Student: The target is a peptidase S26 domain-containing protein from an Actinomycetes bacterium: MLVRALAVLLRPVVRRIEVVGVSMIPTYRPGEYVWAVRRWRPLRASVVVIVPLPEDRSREIMKRVETVTDQGVWLVGDNAQASTDSRSFGVVPIGAIRWLAYPQRLAIPNPA

The starting nanobody, numbered sequentially like the target, is: EVQLVESGGGLVQAGGSLRLSCVASGITVEESFLAWYRQPPGNERDWVATIVGDGLFYADSVKGRFTVSRDNAKNTLYLQMNSLEPEDTATYYCWDWNNWIWGQGTLVTVSS

Co-folded model of the target and the binder:
Amino acid sequence: MLVRALAVLLRPVVRRIEVVGVSMIPTYRPGEYVWAVRRWRPLRASVVVIVPLPEDRSREIMKRVETVTDQGVWLVGDNAQASTDSRSFGVVPIGAIRWLAYPQRLAIPNPA
Amino acid sequence: EVQLVESGGGLVQAGGSLRLSCVASGITVEESFLAWYRQPPGNERDWVATIVGDGLFYADSVKGRFTVSRDNAKNTLYLQMNSLEPEDTATYYCWDWNNWIWGQGTLVTVSS
């Protein structure tokens, strides 16, 4: 099918990712799939990104941009109480953020 | 070849102070996106502090007690640690975001 052929030809810029963990609940739930799309636009607050961890480049996490400055990006999970994010790995350089998550979703307040 | 070499770790009593050094080669600390991390025994590495340009960023657990700085003439990154607590016991690592490399680490043990 034409869509499958295009997906294969676009592998260096698009890949499918299963959401694991609870750091983006309720916005994204474990077990659902998202597309990781190579970053094509400047970062701004509220954008959801996929970034590798310093400890292990093969481990990737999905987080929301809280702030962007010329000194880097602060990333947070939508589920603040269950998120390993910039509070744990610090400010991230803009150049280290090479992937956007799709579909992009607005943060949903966690029901408490 | 880029190398980061930490030193200055040791045994210190709670309430004490210690200064760690990270001597860099193959990069210029002034122009680099550098951070301190620490790995408590049996745990993952946690971010401690970042210096990039004039920006200084600290994890909440160390704000007001730790200070990151650099000496460009010696190409060295520093971490001044004051009011040390037993929970600060960890191996401290220097991290270079530009080259995705770690130093070898220096052990800090804080006794009560």

Structures and outcomes here all come from computed predictions, with nothing measured. What does W95V in the binder's CDR3 do?

Tutor: Predicted binding is weaker. Trp95 rests against the target's Pro54, while valine keeps no steady contact and is probably too short to reach. The binder's Trp102 also loses its packing on that proline. The starting design remains the parent.

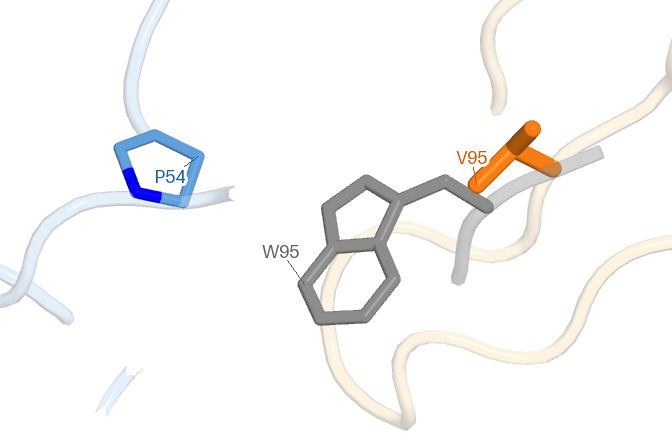
W95V beside target Pro54, with the old side chain gray, the new one orange and the target blue. Throughout, dashed lines are the polar contacts of just the one model drawn; a bond that most other predictions lack is treated as absent in the text.

Student: What about F33R in CDR1?

Tutor: It weakens predicted binding. Phe33 covers the target's Val91, Val92 and Pro93, whereas arginine meets Pro93 and Gly95. New polar contacts appear, including a salt bridge from binder Arg45 to target Glu55, but they apparently cannot replace a ring on this nonpolar patch.

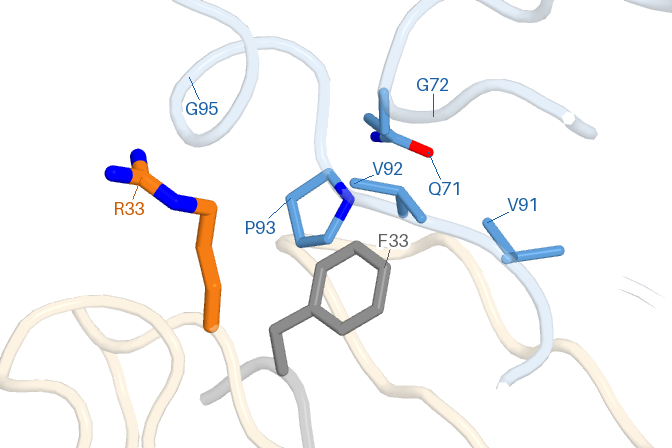
F33R near target Val91, Val92, Pro93 and Gly95.

Student: And W100Y in CDR3?

Tutor: This candidate is predicted to bind more weakly. Trp100 spreads across Pro52, Leu53, Pro54 and Arg57 of the target. Tyrosine keeps only Pro52 and Arg57, suggesting that a single ring is too small to cover this stretch.

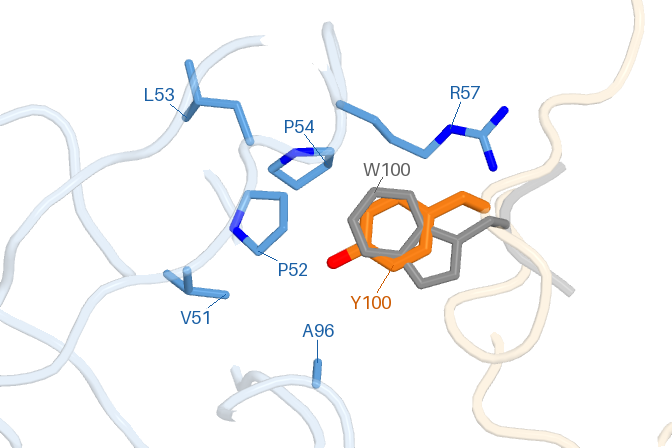
W100Y with target Pro52, Leu53, Pro54 and Arg57.

Student: How does W95F fare?

Tutor: Predicted binding is much stronger, and this candidate becomes the parent. Phenylalanine lies against target Pro54 as tryptophan does, and the binder's Trp100 gains a hydrogen bond to that proline's backbone. Aromatic faces pair well with proline rings, and the smaller one may let CDR3 settle more snugly.

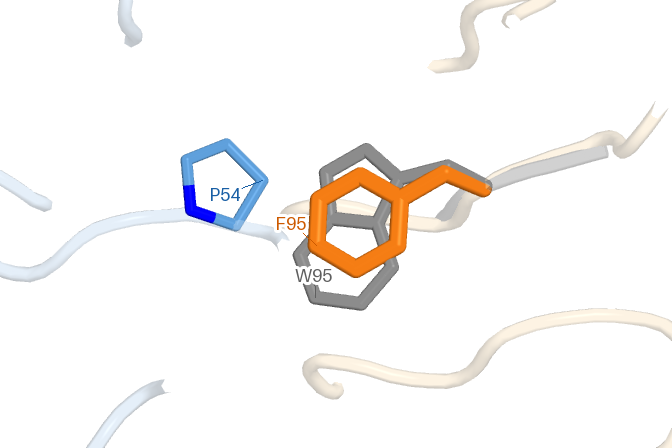
W95F next to target Pro54.

Student: With Phe95 in place, what does W100H do?

Tutor: It gives weaker predicted binding. Histidine keeps the hydrogen bond to the target's Pro54 backbone and adds one to the Leu53 backbone, but stops packing against Pro52 and Leu53. The extra bond seems worth less than tryptophan's broad surface.

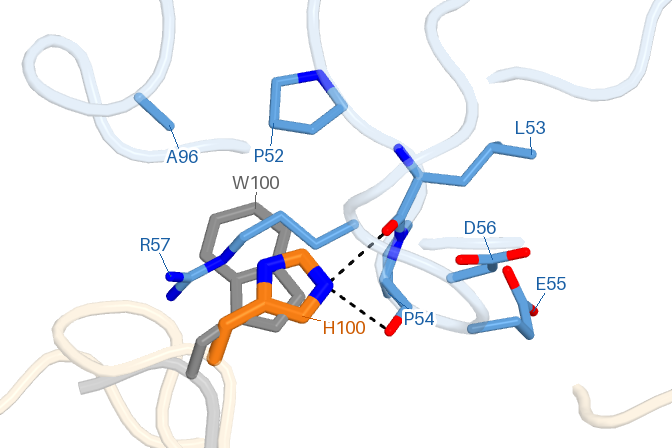
W100H alongside the target stretch from Pro52 to Arg57.

Student: What happens with D54S in the binder's CDR2?

Tutor: Predicted binding is essentially unchanged, so the parent stays. Aspartate and serine both merely graze the target's Gln71, and the negative charge appears to matter little here.

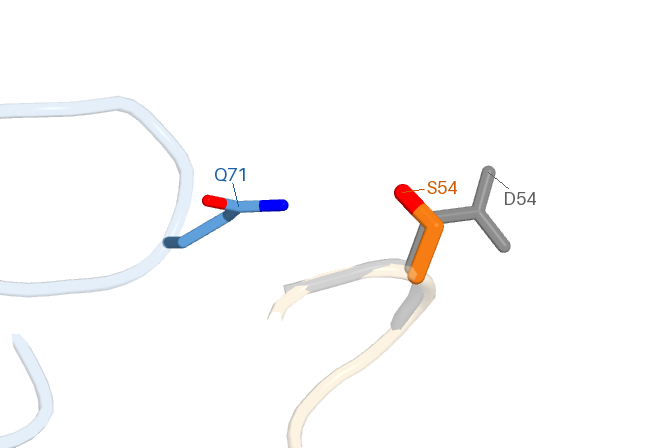
D54S near target Gln71.

Student: And F57Y, also in CDR2?

Tutor: There is no clear change in predicted binding, and the substitution is not kept. Phe57 touches the target's Gln71 and Val91. Tyrosine retains only Val91, and its hydroxyl finds no hydrogen bond to the target.

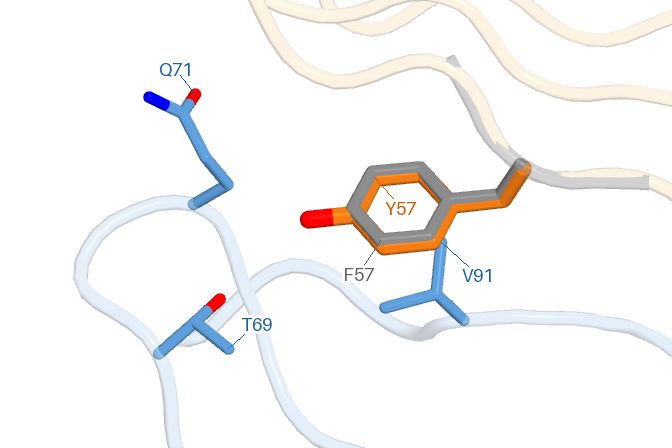
F57Y with target Thr69, Gln71 and Val91.

Student: What does F95I do?

Tutor: Predicted binding becomes far weaker. The parent has Phe95 against target Pro54, but this candidate cannot be placed reliably on the target, so its contacts are unknown. A branched aliphatic side chain may be a poor stand-in for a flat ring, which would also fit the valine result.

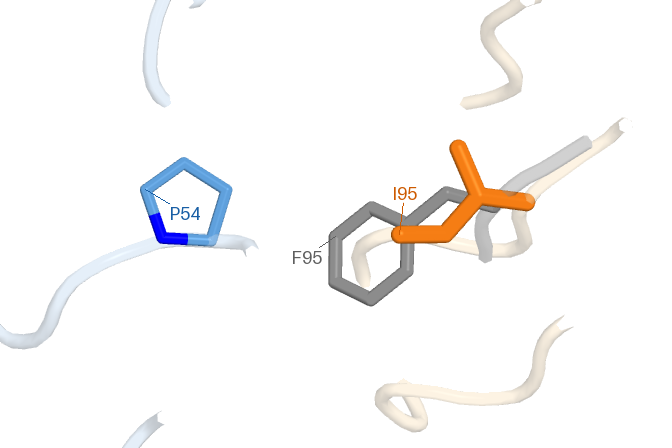
F95I shown with target Pro54.

Student: How about W100I?

Tutor: The prediction is much weaker binding. Isoleucine reaches only the target's Arg57, giving up Pro52, Leu53 and Pro54, and its side chain cannot form the hydrogen bond. Hydrophobicity alone does not seem to be enough here.

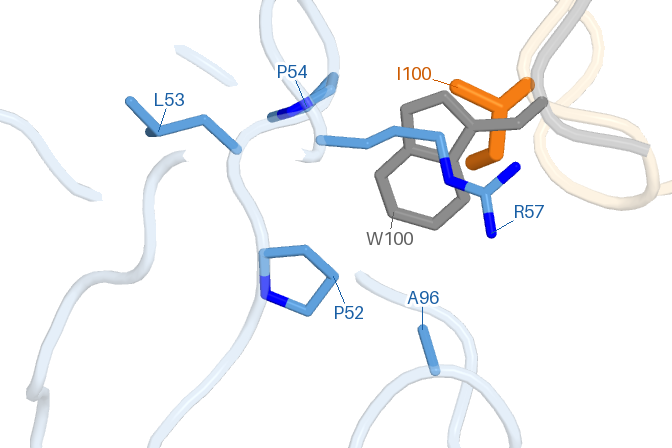
W100I among target Pro52, Leu53, Pro54 and Arg57.

Student: What comes of G55L in CDR2?

Tutor: Binding is predicted to be weaker. The binder's Gly55 only brushes target Gln71. Leucine packs against that glutamine, but the binder's Phe57 loses contact with it. The added bulk may crowd its neighbors, or the loop may need glycine's flexibility.

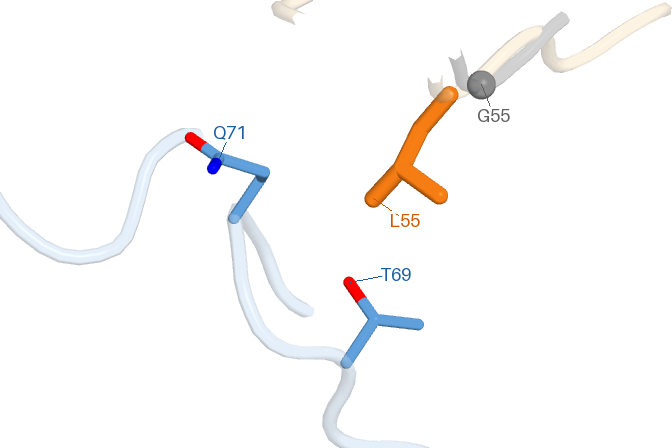
G55L beside target Thr69 and Gln71.

Student: And F57R?

Tutor: Predicted binding stays about level, and the parent is retained. Arginine keeps the target's Val91 and trades Gln71 for Trp74, while the binder's Phe33 picks up target Gln71 and Gly72 and lets go of Val92. The exchanges seem to cancel out.

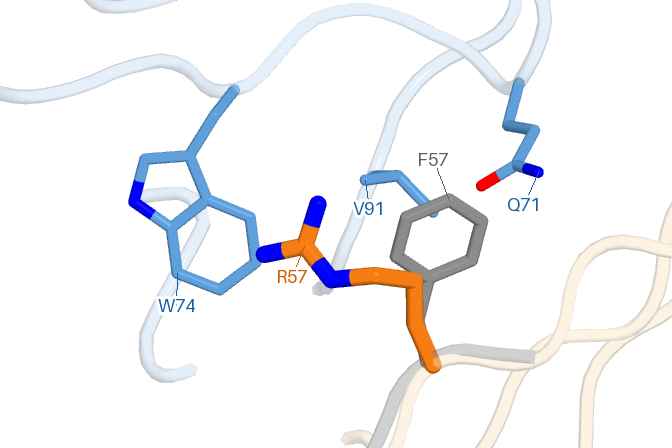
F57R with target Gln71, Trp74 and Val91.

Student: What about V52N in CDR2?

Tutor: Predicted binding is stronger, so Asn52 joins Phe95 in the new parent. Valine simply leans on the target's Gln71, whereas asparagine hydrogen-bonds to its backbone. A small amide probably suits this spot because it gives a polar group in the target's loop a partner.

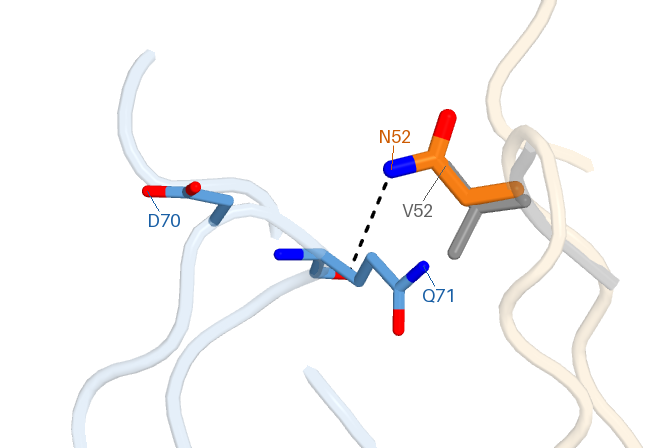
V52N next to target Asp70 and Gln71.

Student: How does W97V in CDR3 compare with that parent?

Tutor: Its predicted binding is far weaker. Trp97 spans two target segments, touching Pro54 in one and Val92, Pro93 and Ala96 in the other. Valine keeps only Pro93. The binder's framework Tyr37 also loses its contacts with target Pro54 and Phe89, including a hydrogen bond, so the large ring may support the surrounding interface.

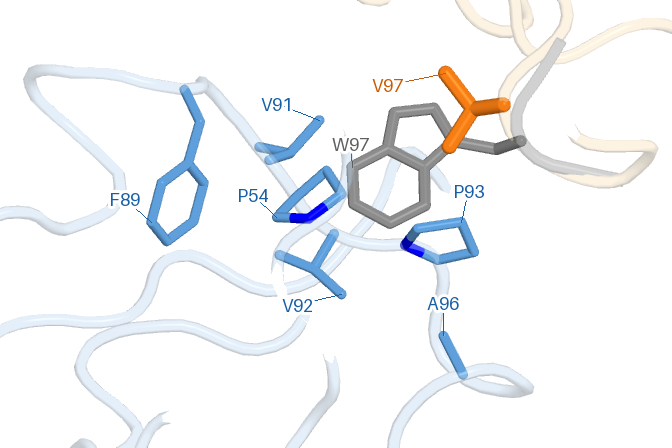
W97V amid target Pro54, Phe89, Val92, Pro93 and Ala96.

Student: What is the effect of F95E?

Tutor: It makes predicted binding much weaker. No trustworthy arrangement of the complex emerges, so there are no new contacts to compare. Replacing the ring on target Pro54 with a charged group plausibly costs packing and puts a carboxylate in nonpolar surroundings.

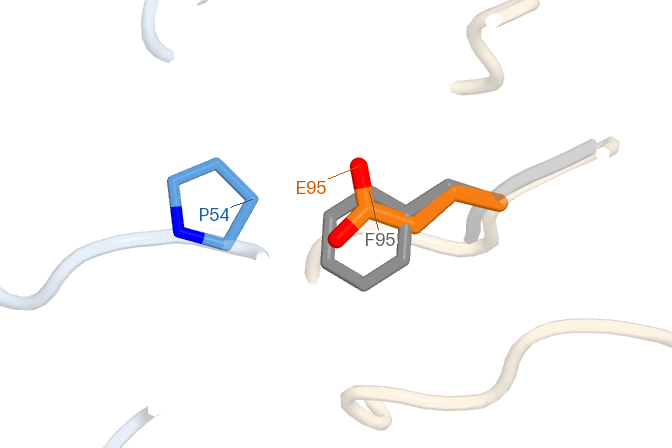
F95E laid onto the parent's pose, beside target Pro54.

Student: What does G55L do now that the parent carries Asn52?

Tutor: Here predicted binding is far weaker. Leucine again presses on target Gln71, which glycine hardly reaches, and the hydrogen bond from binder Asn52 moves from that residue's backbone to its side chain. Binder Phe33 loses target Val92, and binder Tyr37 loses target Pro54. The bulk appears to disturb the fit well beyond CDR2.

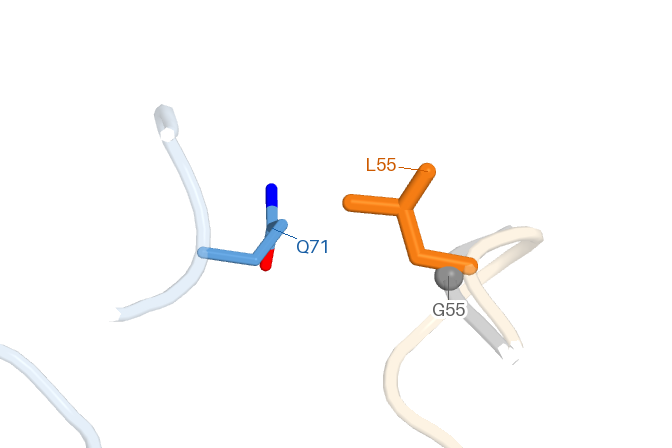
G55L in the Asn52 parent, near target Gln71.

Student: And F33L?

Tutor: Much weaker binding is predicted. In this parent Phe33 lies across the target's Gly72, Val91, Val92 and Pro93, and leucine holds only Pro93. Together with the arginine result, that suggests the patch needs a broad, flat side chain.

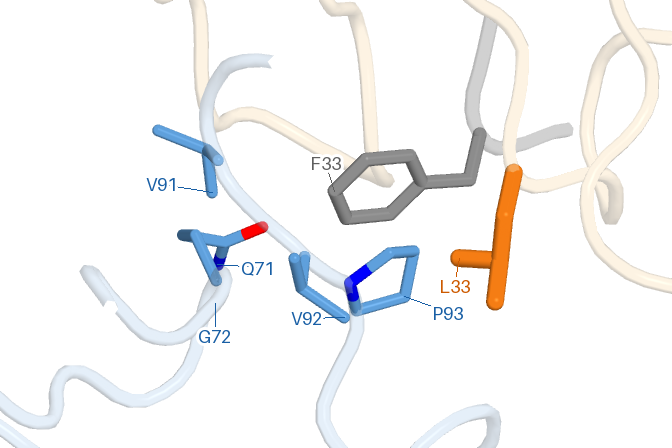
F33L with target Gly72, Val91, Val92 and Pro93.

Student: Which candidate is best overall?

Tutor: The one carrying W95F and V52N. Its interface is modelled with confidence, and its predicted binding is much stronger than that of the starting design. Its sequence is: EVQLVESGGGLVQAGGSLRLSCVASGITVEESFLAWYRQPPGNERDWVATINGDGLFYADSVKGRFTVSRDNAKNTLYLQMNSLEPEDTATYYCFDWNNWIWGQGTLVTVSS

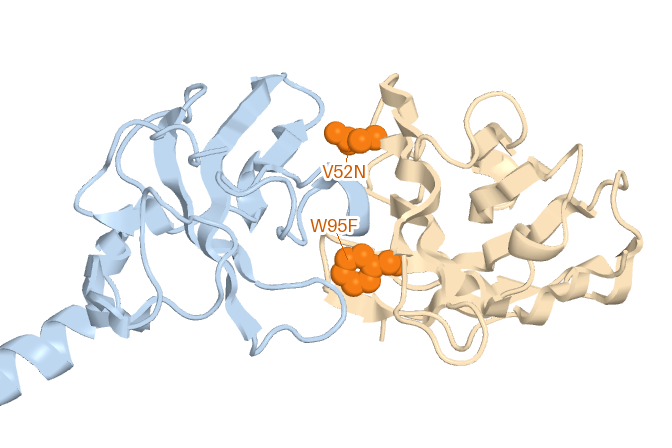
The final complex, with the target pale blue, the binder pale orange and the side chains from W95F and V52N as orange spheres.

Student: So what does this target want from a binder?

Tutor: The predictions favor aromatic rings over two largely nonpolar target patches, one around Pro54 and one from Val91 to Pro93. On the binder, Phe95 and Trp100 cover the first, Phe33 covers the second, and Trp97 links them. Ring size matters: phenylalanine does best among the residues tried at position 95, and tryptophan at 100.

The binder's framework contributes too. Tyr37, Trp47 and Trp102 add packing and hydrogen-bond to the target backbone at Phe89, Ser88 and Pro54 respectively, though no substitution tests them.

Near target Gln71, the predictions favor a small polar side chain that reaches the backbone, as binder Asn52 does, with glycine kept at binder position 55. There is more freedom at binder positions 54, which accepts serine, and 57, which accepts tyrosine or arginine. What they disfavor is leucine's bulk at 55, aliphatic or charged replacements for the central rings, and extra polar contacts gained at the cost of aromatic packing.